Student: The target is a bacterial YbaK/aminoacyl-tRNA synthetase-associated domain-containing protein, with the sequence MYQKVVDQLNELGIPFQIVEHEPVLTTEQADRFIEGIEGVRTKTMFLTNKKKRNFYLVIIDDAKRLDMDVFKEIVEENRIKMASAETLNDKMMLLPGTVSPFGLLNNRDKDIQVYFDQEIVSEERMCFHPNTNEKTIFVNTEDLFTFLKEIGYEPHVIQL

The starting minibinder is GVEIEIEVEEGKITAIFRERGRVILTIEWYRVPGFILERARRRLREGIDREEIVFFIMRDLKEDRRRRRRQ

Tutor: All the structures and outcomes here are computer predictions, untested by experiment.

Student: What happens in the first step, with L25->V in the binder's third strand and R31->F in the following loop?

Tutor: Predicted affinity falls. L25 rests against A30 and I34 on a target helix, while the shorter valine reaches only I34. F31 keeps the arginine's contacts with target G13, I14 and P15 and adds N10. Poorer filling at position 25 may be the cost, but the two mutations can't be separated. The starting design remains the current lead.

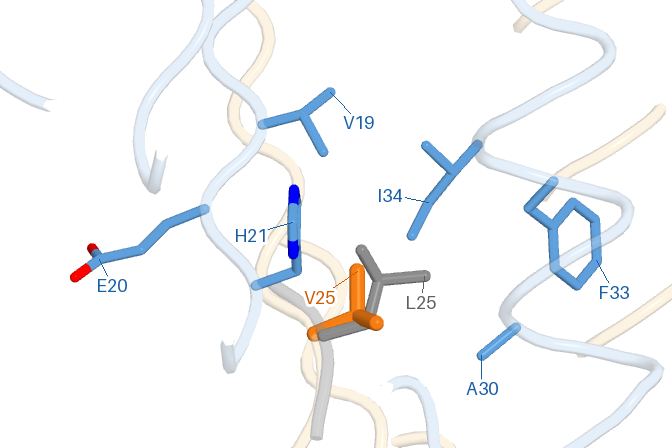
L25->V near target A30 and I34, with the old side chain in gray, the new one in orange and target residues in blue. These views use one predicted model apiece and draw its polar contacts as dashes; the text counts only contacts that most of the models share.

Student: What about T26->E and Y30->N, both in the third strand?

Tutor: That design is predicted to bind far more weakly. In the current lead, these positions form backbone hydrogen bonds to target E20 and F16, pairing strand with strand, and the tyrosine lies against target F16 and I18. The variant has no reliable placement, so its contacts are unknown. Losing the ring could matter, as could putting an acid near target E20.

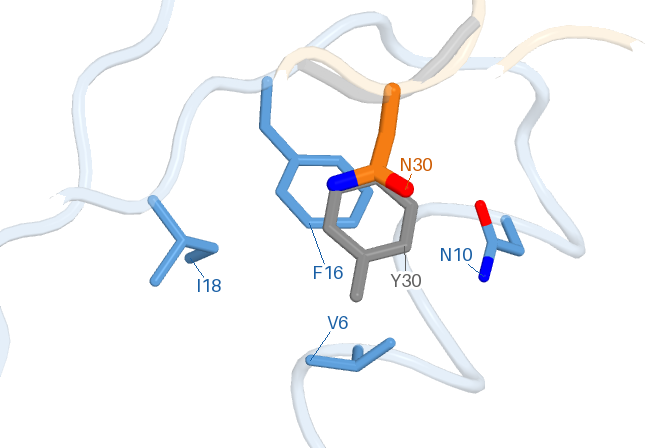
Y30->N beside target F16 and I18.

Student: And L25->H with T26->I?

Tutor: It comes out far behind in the prediction, again without a trustworthy bound structure. Isoleucine usually suits a strand and could still supply the backbone bond to target E20. Polar histidine may fit poorly where leucine meets target A30 and I34, though either mutation could be responsible.

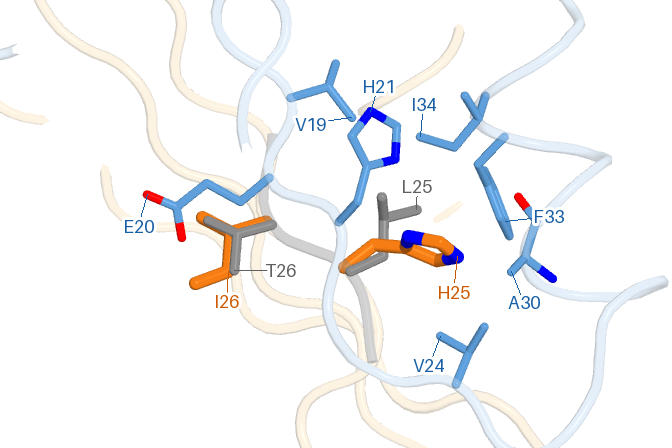
L25->H and T26->I among target V19, E20, A30 and I34.

Student: Next is R22->Q, early in the third strand, with R31->A.

Tutor: Predicted affinity is lower. R22 forms a salt bridge with target E22, whereas neutral glutamine finds no lasting partner. A31 retains target P15 but no longer reaches G13 or I14. Both losses plausibly contribute.

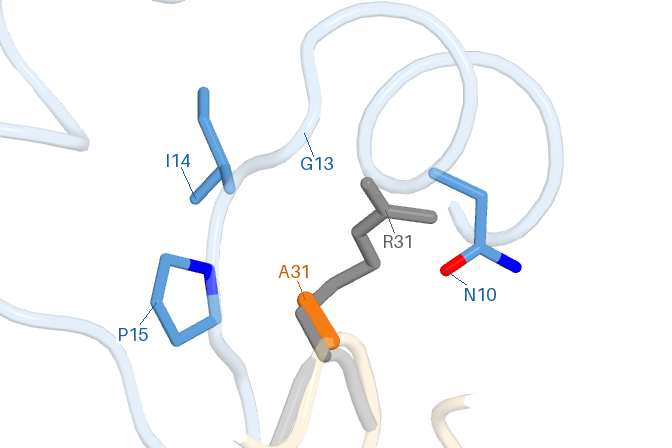
R31->A beside target G13, I14 and P15.

Student: How about Y30->W, with R68->K in the binder's second helix?

Tutor: Predicted affinity is about the same. Tryptophan keeps the backbone bond and side-chain contact with target F16, trading I18 for V6 and N10, so another large ring seems acceptable. Neither residue at position 68 engages the target consistently. Binder R69 gains a salt bridge to target E124, but the current lead stays.

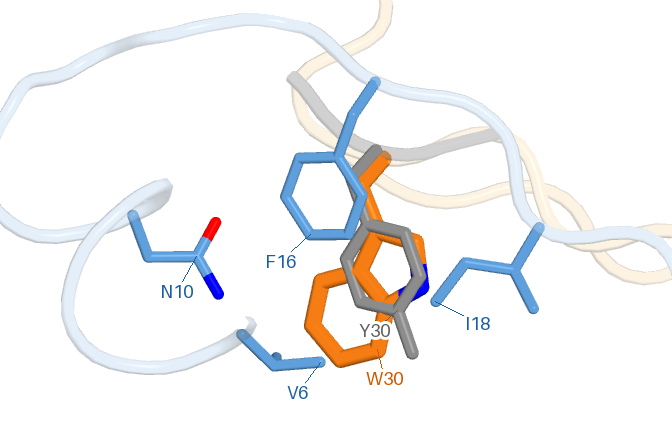
Y30->W among target V6, N10, F16 and I18.

Student: What do V2->P, near the binder's N-terminus, and R65->T, in the second helix, do?

Tutor: They leave predicted affinity essentially level. Proline touches target Q29 as valine does. R65 has a salt bridge to target E38 but also sits near the like-charged target R125. Threonine gives up both and hydrogen-bonds to target N140, while binder R69 pairs with target E124. These changes may cancel, and neither mutation is kept.

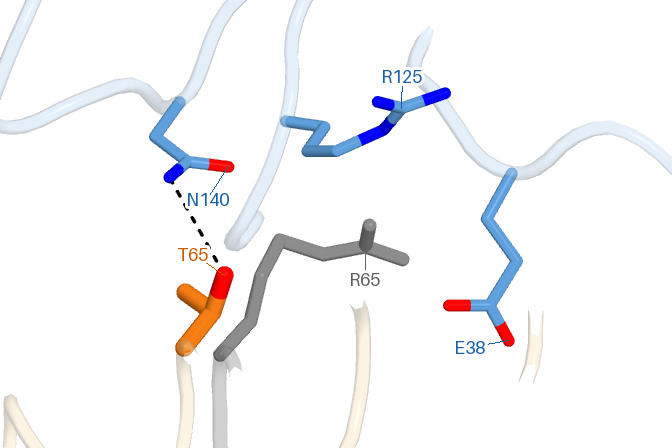
R65->T near target E38, R125 and N140.

Student: Then I4->L in the first strand, with R65->K?

Tutor: The pair is predicted to bind more weakly. I4 only grazes target F33, and leucine loses even that. K65 moves the salt bridge from target E38 to E124 and hydrogen-bonds to target N140. These look like reasonable interactions, so the contacts don't readily explain the drop.

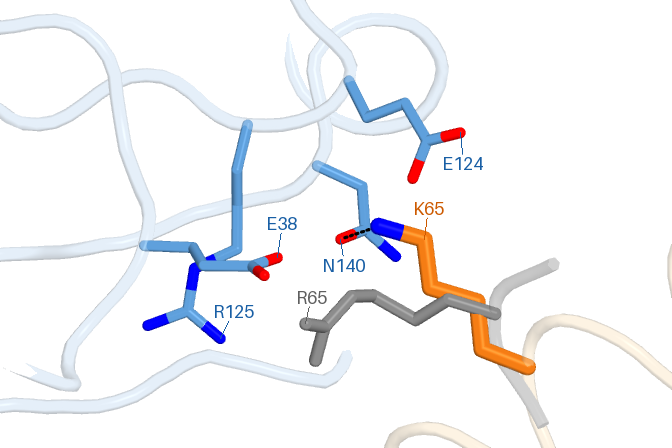
R65->K among target E38, E124, R125 and N140.

Student: What about two lysines in the third strand, R22->K and I27->K?

Tutor: Predicted affinity falls sharply, and the binder can't be placed with confidence. K22 retains the charge that attracts target E22. I27 lies against target Q17 and V19, so a likelier problem is burying a long, charged side chain there, although that mutation isn't tested alone.

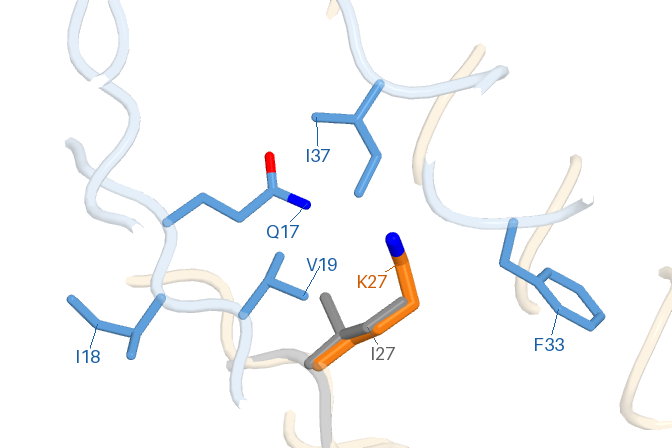
I27->K near target Q17, V19 and F33, with the variant laid onto the earlier design's pose.

Student: Suppose we take Y30->H, with M58->F in the second helix.

Tutor: This comes out behind in the prediction. Histidine holds on to target F16, backbone bond included, but loses I18 without the new contacts tryptophan makes. F58 touches target I37 just as methionine does, and binder I27 loses target Q17. The smaller ring at position 30 may cover too little surface.

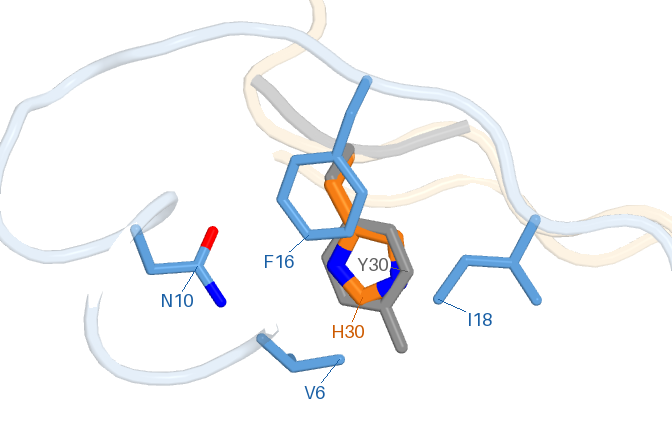
Y30->H near target F16 and I18.

Student: And two leucines, R31->L and R65->L?

Tutor: Predicted affinity drops. L31 still meets target G13, I14 and P15. L65 touches target E124 and N140, but it can't form arginine's salt bridge to E38 or the hydrogen bond that threonine offers. A greasy side chain may be poorly suited to such polar surroundings.

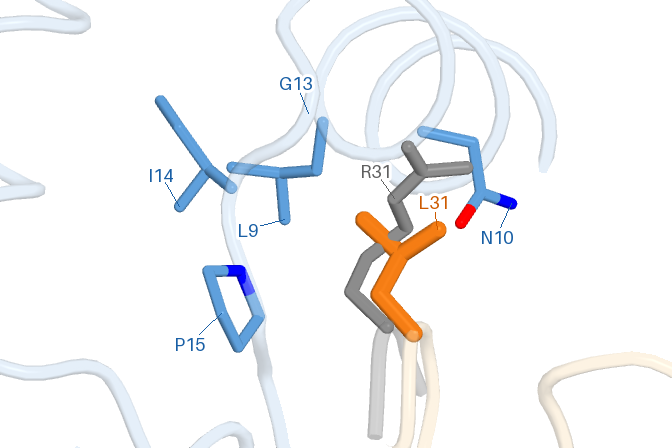
R31->L beside target G13, I14 and P15.

Student: What if R65->K is paired with R22->H?

Tutor: The design is predicted to bind more weakly. K65 again bonds with target E124 and N140 in place of E38. Histidine, shorter than arginine and mostly uncharged, loses the salt bridge to target E22. That echoes the glutamine variant, but lysine 65 also appears in another weaker design, so the blame is uncertain.

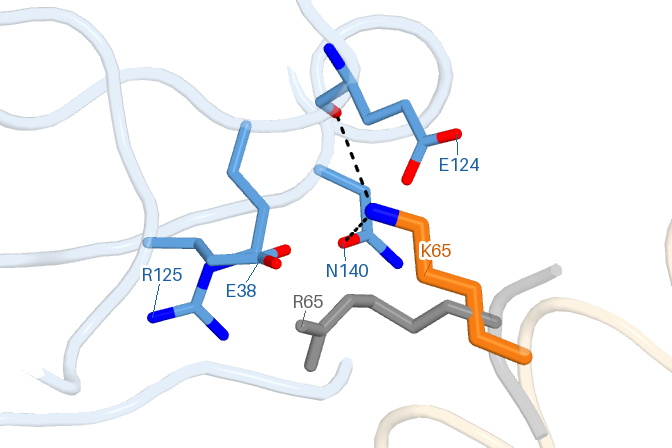
R65->K with target E38, E124, R125 and N140.

Student: How does L25->M with M58->E fare?

Tutor: Predicted affinity rises, and this becomes the current lead. M25 keeps target A30 and I34 and also reaches V19, H21 and F33. Its long, flexible, nonpolar chain seems to fill the space between the target's strand and helix, which fits valine's poorer reach. E58 still touches target I37 and adds a hydrogen bond to Q17. Either may drive the gain, which comes despite binder K62 losing its salt bridge to target E38.

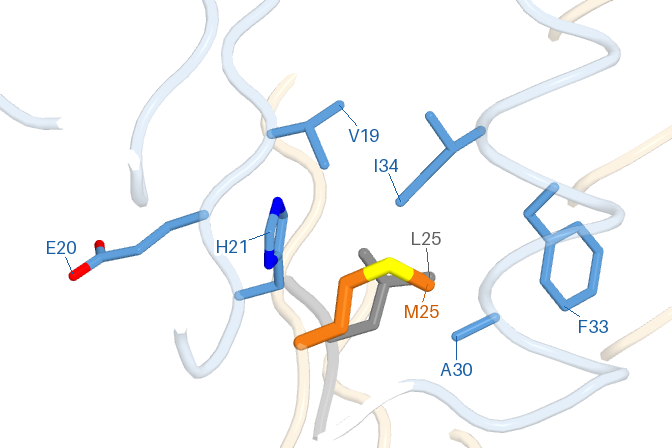
L25->M among target V19, H21, A30, F33 and I34.

Student: From there, what about R22->W and I24->F in the third strand?

Tutor: Predicted affinity is lower than the current lead's. F24 preserves the backbone bond to target E22 and adds contact with A30. W22, however, gives up the salt bridge to target E22 and finds nothing stable instead. Bulk apparently can't substitute for that charge pair, though phenylalanine may have its own cost.

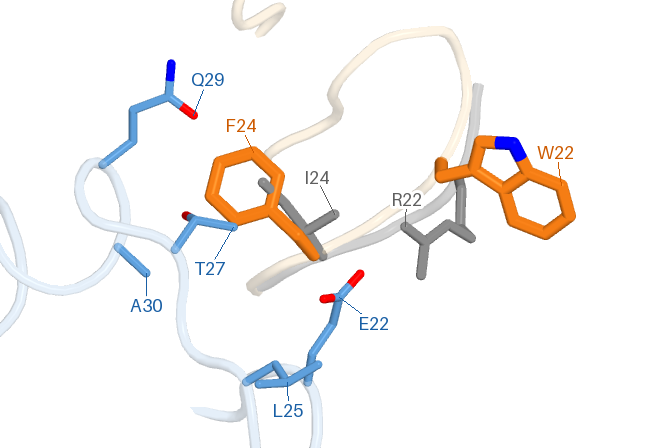
I24->F and R22->W near target E22, T27 and A30.

Student: Next comes R31->Q, with E51->L in the second helix.

Tutor: This is predicted to bind more tightly, so both mutations join the current lead. Q31 keeps target G13, I14 and P15, and its amide adds a hydrogen bond to N10, which the phenylalanine, alanine and leucine variants lack. L51 still touches target Q29 but loses glutamate's hydrogen bond to it, the salt bridge to R32 and the contact with F33. The glutamine offers the clearer explanation, though leucine's preference for helices could help.

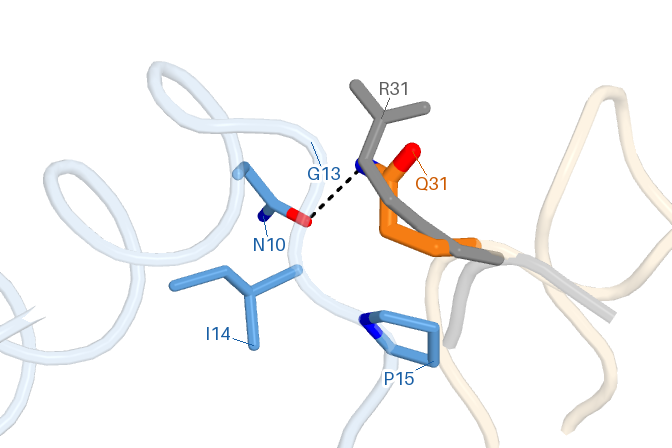
R31->Q beside target N10, G13, I14 and P15.

Student: What do I24->L and E58->R do?

Tutor: Predicted affinity falls. L24 keeps the backbone bond to target E22 but loses the side-chain contact. R58 abandons target Q17 and hydrogen-bonds to the backbone of target I34, E35 and G36. Contacts around target F33 rearrange, and binder E19 loses a hydrogen bond to target T26. The arginine's new bonds may come at the expense of the fit elsewhere.

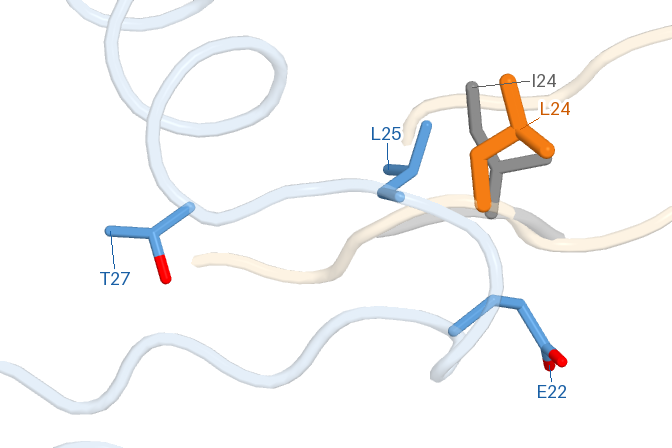
I24->L near target E22, L25 and T27.

Student: And I27->T with E58->D?

Tutor: That comes out ahead in the prediction and is the new current lead. Threonine is branched like isoleucine, which suits a strand, but it also has a hydroxyl. It gives up target V19, keeps F33 and hydrogen-bonds to Q17. The shorter D58 loses its own bond to Q17 and only brushes the target. Binder I24 now reaches target T27, and binder W29 reaches target F33. Handing Q17 to the strand may allow a closer fit, but the credit belongs to the pair.

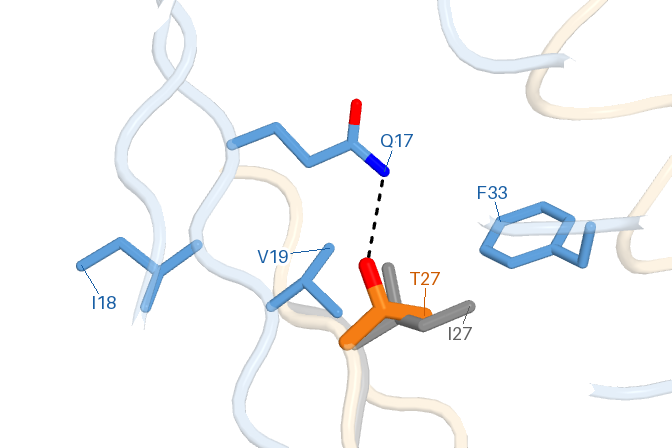
I27->T near target Q17, V19 and F33.

Student: What about E28->I in the third strand and R66->K in the second helix?

Tutor: Predicted affinity hardly moves, so the current lead stands. Position 28 bonds to target I18 through its backbone, which either residue can do. Arginine and lysine at position 66 both just skim target E124.

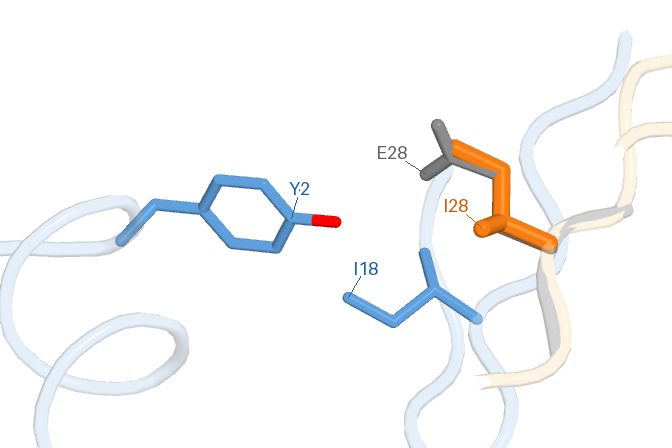
E28->I beside target Y2 and I18.

Student: How about F17->Y in the second strand, with F55->V in the second helix?

Tutor: The prediction puts it behind. Residue 17 shifts from target A30 to F33, while the small V55 loses the contact that phenylalanine makes with target F33. Binder R22 also loses its salt bridge to target E22, although binder R66 gains one to E124. Removing a ring beside F33 may loosen the surrounding fit.

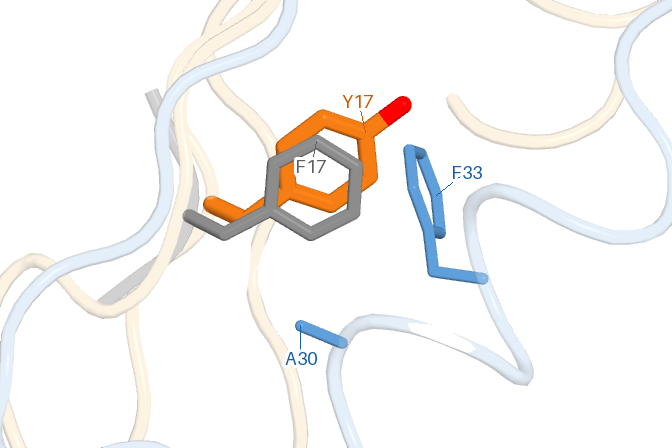
F17->Y near target A30 and F33.

Student: And W29->I in the third strand, with Q31->S?

Tutor: It is predicted to bind more weakly. I29 keeps target Q17 but lacks tryptophan's reach to F33. S31, like alanine earlier, touches only target P15, losing G13, I14 and the hydrogen bond to N10. Both side chains seem too small, and neither is kept.

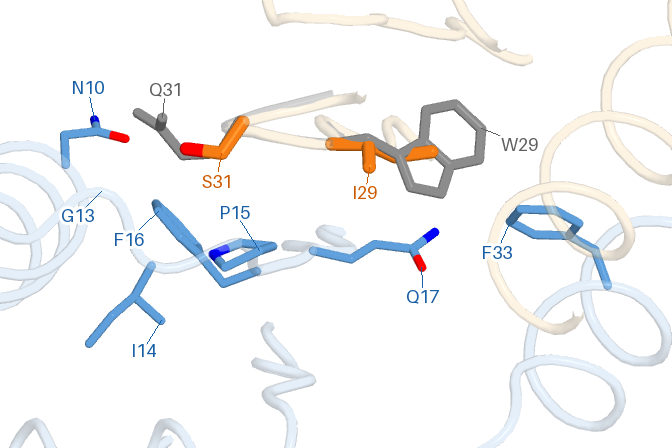
Q31->S and W29->I near target N10, P15, Q17 and F33.

Student: Which design is best overall?

Tutor: The one carrying L25->M, I27->T, R31->Q, E51->L and M58->D. It is predicted to bind far more tightly than the start, with a confidently modelled interface. Its sequence is GVEIEIEVEEGKITAIFRERGRVIMTTEWYQVPGFILERARRRLREGIDRLEIVFFIDRDLKEDRRRRRRQ

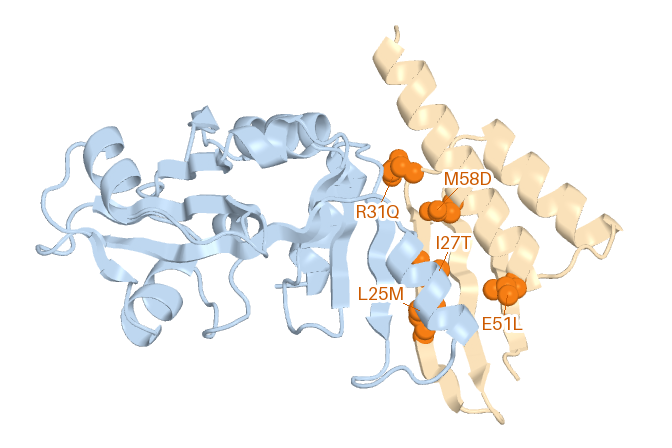
The whole final complex, with the target in pale blue, the binder in pale orange and the side chains that differ from the start as orange spheres.

Student: So what does this target want from a binder?

Tutor: The predictions favor a strand whose positions 24, 26, 28 and 30 pair through the backbone with target E22, E20, I18 and F16. Along the binder, they favor arginine at 22 for target E22, a flexible nonpolar residue at 25 between target V19 and I34, and a small hydrogen-bonding residue at 27 for target Q17. A large ring suits 30, and glutamine at 31 reaches target N10. Binder W29, V54 and F55 gather around target F33, while basic residues at 65 and 69 meet target E38 and E124. Leucine at 51 and aspartate at 58 accompany gains without a clear role of their own, and 28, 66 and 68 look tolerant.

The predictions argue against shrinking binder positions 25, 29, 30, 31 or 55, replacing R22, or putting histidine at 25 or lysine at 27. The largest predicted losses all involve two changes within the pairing strand. Since every step combines mutations, each single-position preference remains an inference.